Mutations in an antibody Fv directed at an ACT domain-containing protein

The target was an ACT domain-containing protein. Its site combined an acidic loop and neighbouring helices with a largely hydrophobic patch on the strands.

Target sequence: MQEFNVSLADKPGELAEVASAVGENGINILGCVGMGRSSASVTMVTDDEEATAKVLKDMGRDFEANELLLTTLSNEPGALAKMATKLSDAGINIISFYIMKMEMDAADVALTTDNPEKTKEILGI

Starting Fv: VH: EVQLQQSGPELVKPGASVKISCKASGYDFIQFKFNWVKQSHGKNLEWIGLIIPFIGYTRYNQKFKGKATLTVDKSSRTAYMELLSLTSEDSAVYYCARGEISRSRADVWGAGTTVTVSS VL: DIQMTQTTSSLSASLGDRVTISCRASQDINEFLHWYQQKPDGTVNLLIFYADKLQSGVPSRFSGSGSGTDYSLTISNLEQEDIATYFCQQVHSNSYTFGGGTKLEIK

All structures and outcomes were computed predictions, and none was measured in a laboratory. Numbering is sequential along each chain; binder residues are marked VH or VL, and unmarked residues belong to the target.

Initially, the third VH loop lay along Asp47, Asp48, Glu49 and Glu50, while VH Phe54 rested on Leu70, Met100, Asp108 and Val109. The VL loops met the region around Asn25 and Lys54. Each round was compared with the reference, the best design up to that point.

1. Lysine in place of VH Gln31, with valine in place of VH Ile55, made predicted binding stronger. VH Lys31 only grazed Leu70, where glutamine had packed, and the shorter valine kept Met100 but lost Leu30. VL Asn30 gained a hydrogen bond to Asn25. The reduced packing did not explain the improvement. Both mutations entered the reference.

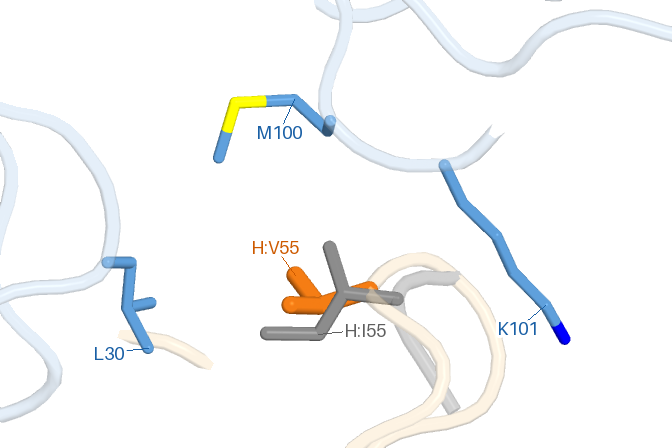
Valine in place of VH Ile55 near Leu30, Met100 and Lys101, with the old side chain gray, the new one orange and target residues blue. Throughout, dashed lines are the polar contacts of just the one model drawn; the text follows the consensus of the predictions, so the two can differ.

2. With leucine in place of VH Ile52 and lysine in place of VH Arg103, the design ranked far worse. Either residue at VH 52 merely brushed Leu30. Lysine retained arginine's salt bridge to Glu50 but lost the one to Glu49 and the backbone hydrogen bond with Asp47. A looser hold on the acidic stretch may have contributed, and the pair was dropped.

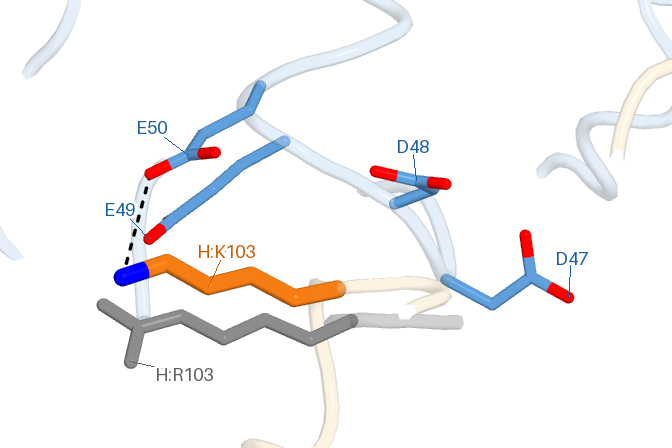
Lysine in place of VH Arg103, beside Asp47, Glu49 and Glu50.

3. Arginine in place of VH Ser104 was predicted to be helpful. Serine had hydrogen-bonded to Asp48. Arginine formed a salt bridge there, lay against Asp47 and Asp48, and hydrogen-bonded to the backbone of Asn25 and Gly26. Its reach and charge apparently outweighed losses elsewhere, including the bridge from VH Arg103 to Glu49. It was carried forward.

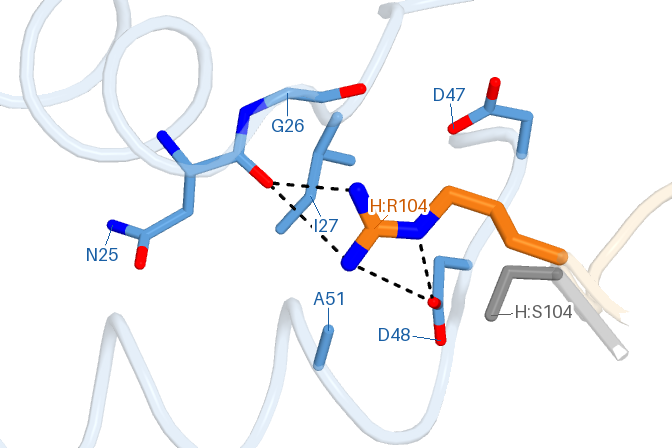
Arginine in place of VH Ser104, with Asn25, Gly26, Asp47 and Asp48.

4. Serine in place of both VH Arg103 and VH Arg104 left predicted binding much weaker. VH Ser103 preserved the backbone bond with Asp47, but VH Ser104 offered only a hydrogen bond to Asp48, and VH Arg105 lost its salt bridge to Glu50. Removing positive charge opposite these carboxylates was the likely cost. Both arginines stayed.

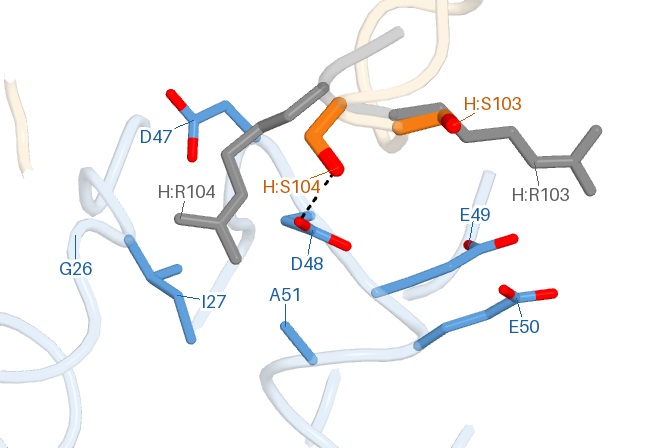
Serines in place of VH Arg103 and VH Arg104, along Asp47 to Glu50.

5. Glutamate in place of VH Lys31 was expected to hurt. Both side chains scarcely reached Leu70, and VH Arg103 even regained its bridge to Glu49, so direct contacts gave no explanation. Longer-range repulsion from the acidic target was one possibility. Lysine was retained.

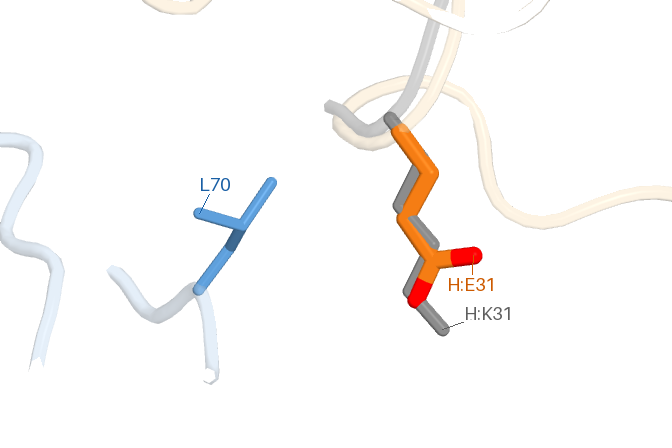
Glutamate in place of VH Lys31, near Leu70.

6. Arginine in place of VH Pro53, together with glutamine in place of VH Arg104, ranked far worse. VH Arg53 gained a salt bridge to Asp108, but nearby packing on Leu70 and Thr71 diminished. The neutral glutamine hydrogen-bonded to Asp47 while giving up the Asp48 bridge and the bonds to Asn25 and Gly26. Either mutation could have been responsible, and neither was kept.

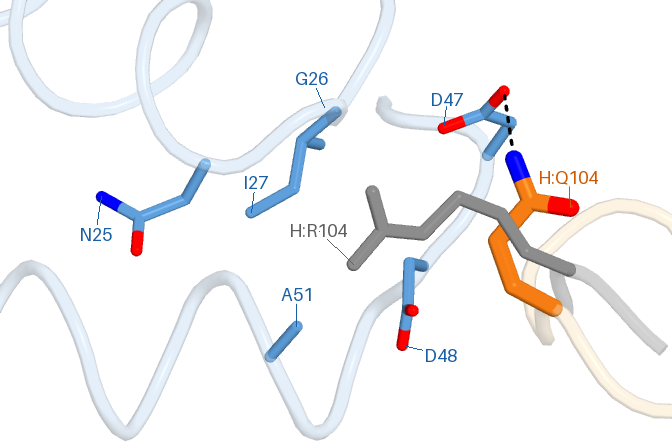
Glutamine in place of VH Arg104, with Asn25, Gly26, Asp47 and Asp48.

7. Lysine in place of VH Arg59 was predicted to be harmless, ranking about level with the reference. The salt bridge to Asp47 disappeared, while VH Ile52 settled against Leu30 and VH Tyr57 hydrogen-bonded to Asn28. The bridge thus seemed dispensable or compensated. The reference was unchanged.

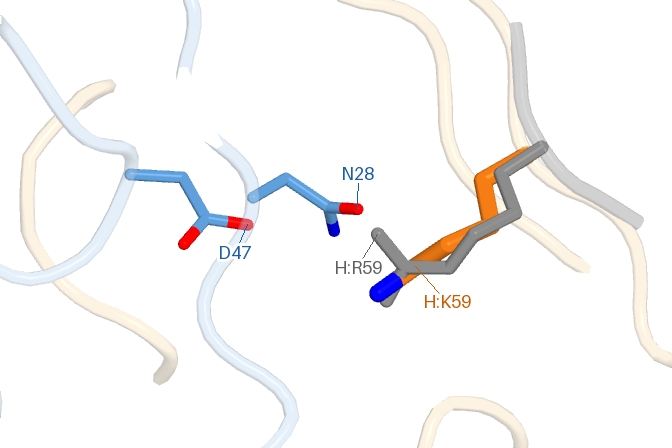
Lysine in place of VH Arg59, near Asn28 and Asp47.

8. Lysine in place of VH Arg104 and glutamate in place of VL Tyr50 were together predicted to be very harmful. Lysine still reached Gly26 and touched Asp48, but lacked the salt bridge and the bond to Asn25. Glutamate replaced tyrosine's hydrogen bond to Asp48 with a negative charge beside Asp48 and Glu50, which presumably repelled it. Both were discarded.

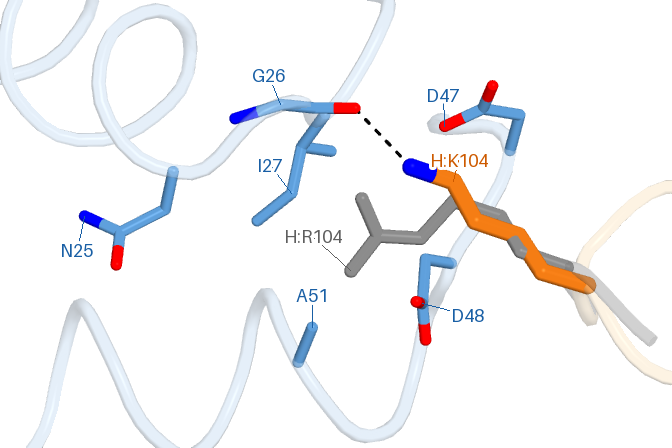
Lysine in place of VH Arg104, with Asn25, Gly26, Asp47 and Asp48.

9. With tyrosine in place of VH Phe54 and valine in place of VH Ile101, predicted binding was much weaker. Valine still rested on Met1. Tyrosine hydrogen-bonded to the Val109 backbone but no longer packed against Thr71 or Val109. Its hydroxyl may have fitted this mostly nonpolar patch poorly, although the valine's share was not separated. The reference stood.

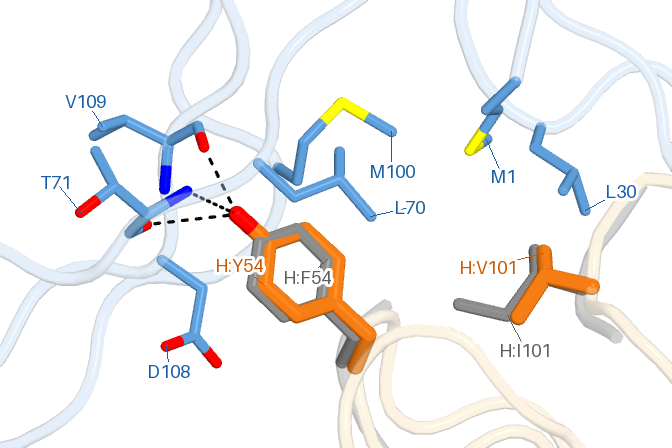
Tyrosine in place of VH Phe54 and valine in place of VH Ile101, with Met1, Leu70, Thr71, Met100 and Val109.

10. Asparagine in place of VL Tyr50, with arginine in place of VL His92, was expected to help. Asparagine hydrogen-bonded to Glu50, whereas tyrosine had bonded to Asp48. Arginine kept the backbone bond with Gly26 and added packing and a hydrogen bond at Asn25. VH Tyr57 also regained Asn28, and VH Arg103 regained Glu49. This fuller polar network plausibly explained the gain, and both mutations joined the reference.

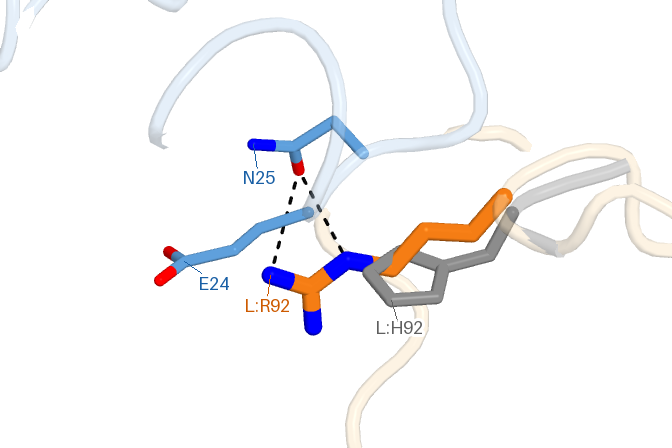
Arginine in place of VL His92, beside Glu24 and Asn25.

11. Valine in place of VH Ile30, with aspartate in place of VL Asn50, ranked worse. Valine maintained the contact with Leu70. Aspartate, similar in shape to asparagine but lacking its donor group, lost the bond to Glu50 and set a negative charge near Asp48 and Glu50. Repulsion seemed the likelier cause, and neither mutation was adopted.

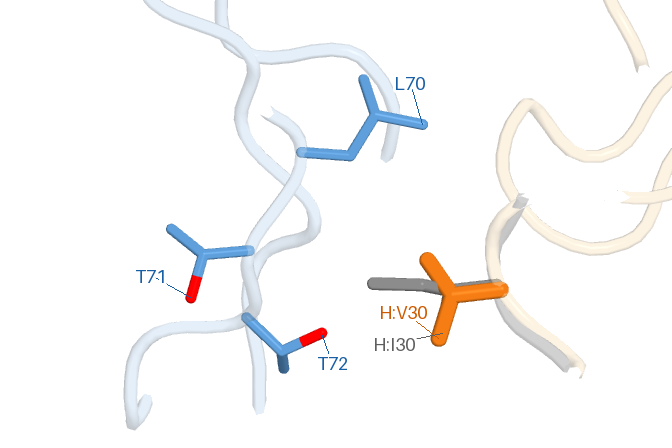
Valine in place of VH Ile30, near Leu70, Thr71 and Thr72.

12. Leucine in place of VH Phe54 and glycine in place of VL Asn50 were jointly expected to hurt greatly. Leucine fell short of Thr71 and Val109, and glycine lost the Glu50 bond without finding another stable contact. Nearby packing also shifted, with VH Ile101 leaving Met1. The smaller residues probably covered the site less well, and both were set aside.

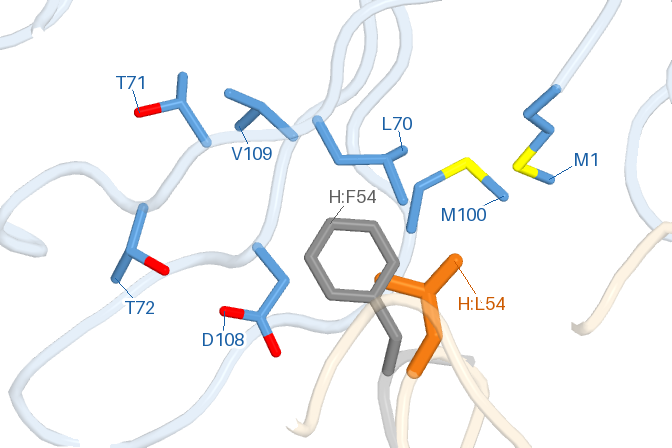
Leucine in place of VH Phe54, among Leu70, Thr71, Met100, Asp108 and Val109.

13. With arginine in place of VH Ile52 and asparagine in place of VH Arg104, the design ranked far worse. It could not be placed reliably on the target, so its contacts were unknown. Possible causes were a bulky charge near Leu30 and the loss of arginine's reach around Asp48. The reference was kept.

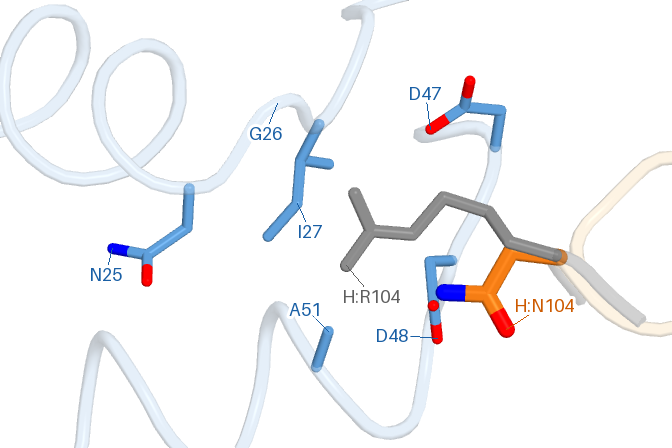
Asparagine in place of VH Arg104, overlaid on the reference pose near Asn25, Gly26, Asp47 and Asp48.

14. Isoleucine in place of VH Phe54, with lysine in place of VH Arg104, made predicted binding far weaker. Isoleucine missed Thr71 and Val109, and lysine again lacked the Asp48 bridge and the Asn25 bond. Conserving hydrophobicity and charge was apparently insufficient without the original shapes. The pair was rejected.

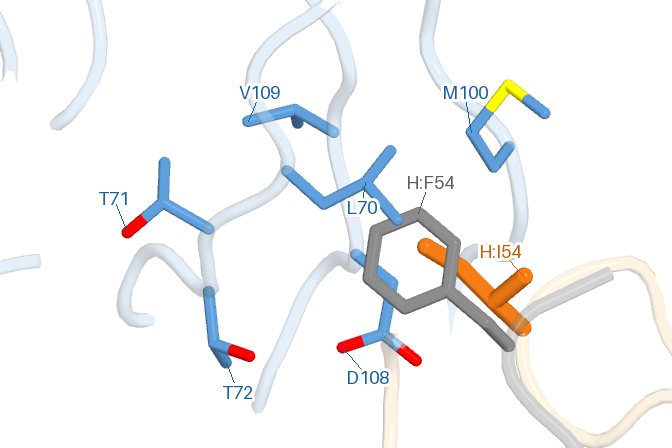
Isoleucine in place of VH Phe54, among Leu70, Thr71, Met100, Asp108 and Val109.

15. Serine in place of VH Arg104, made alone, was predicted to be harmful. A hydrogen bond to Asp48 replaced arginine's salt bridge, packing and bonds to the Asn25 and Gly26 backbone. This reversal of round 3 supported a contribution from the arginine itself, which remained in the reference.

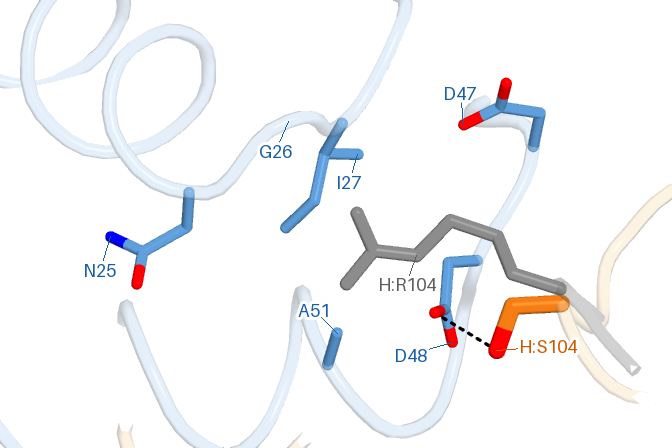
Serine in place of VH Arg104, with Asn25, Gly26, Asp47 and Asp48.

16. Threonine in place of VH Lys33, with lysine in place of VH Ser102, ranked much worse. Previously, VH Lys33 had skimmed Asp47 and VH Ser102 had hydrogen-bonded to Glu49. The variant's modelled position was too uncertain for contacts to explain the result, and it was not taken further.

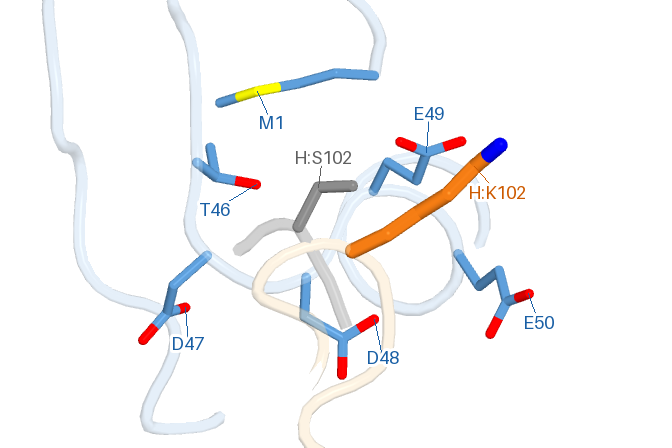
Lysine in place of VH Ser102, overlaid on the reference pose near Met1, Asp47 and Glu49.

17. With methionine in place of VH Ile52 and phenylalanine in place of VH Ser102, predicted binding was weaker. Methionine packed more fully against Leu30. Phenylalanine kept the backbone bond with Glu49 and reached Met1, Leu30, Val45 and Leu68, but lost serine's additional hydrogen bond to Glu49. VH Phe54 left Thr71 and VH Arg104 left Asp47, suggesting that the added bulk disturbed existing contacts. Neither mutation was kept.

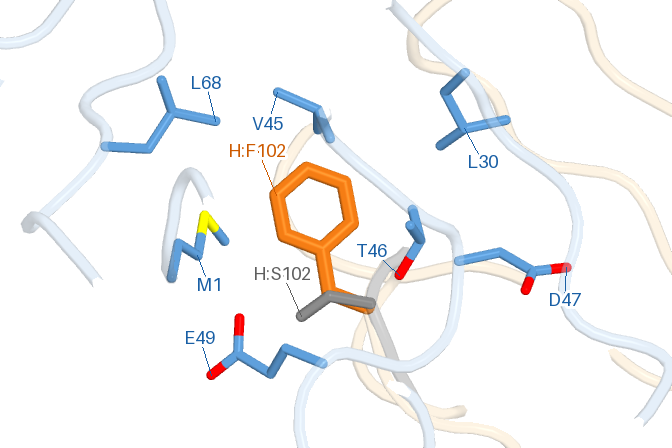
Phenylalanine in place of VH Ser102, with Met1, Leu30, Val45, Glu49 and Leu68.

The best design was that of round 10, carrying VH Lys31, VH Val55, VH Arg104, VL Asn50 and VL Arg92. It ranked far better than the starting Fv, and its interface was predicted with confidence.

Final Fv: VH: EVQLQQSGPELVKPGASVKISCKASGYDFIKFKFNWVKQSHGKNLEWIGLIIPFVGYTRYNQKFKGKATLTVDKSSRTAYMELLSLTSEDSAVYYCARGEISRRRADVWGAGTTVTVSS VL: DIQMTQTTSSLSASLGDRVTISCRASQDINEFLHWYQQKPDGTVNLLIFNADKLQSGVPSRFSGSGSGTDYSLTISNLEQEDIATYFCQQVRSNSYTFGGGTKLEIK

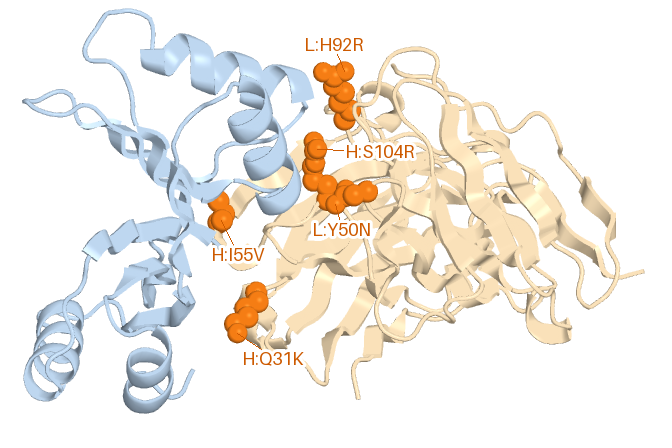
The final complex, with the target pale blue, the binder pale orange and side chains that differ from the start as orange spheres.

Overall, the predictions favored positive charge and hydrogen-bond donors opposite Asp47 to Glu50. The clearest case was arginine at VH 104, which spanned from Asp48 to the backbone of Asn25 and Gly26. Beside it, the small VH Ser102 bonded to Glu49, while VH Arg103 and VH Arg105 paired with the glutamates. A neutral donor at VL 50 and arginine at VL 92 were favored as a pair. On the hydrophobic patch, phenylalanine at VH 54 packed more broadly than tyrosine, leucine or isoleucine, although each alternative was tested alongside another mutation.

The predictions argued against acidic residues at VH 31 or VL 50, shorter side chains at VH 103 or VH 104, and bulky ones at VH 102, with only the effects at VH 31 and VH 104 isolated. Lysine was tolerated at VH 59, but added salt bridges or packing brought no predicted benefit in variants that disturbed the contacts of both VH Phe54 and VH Arg104.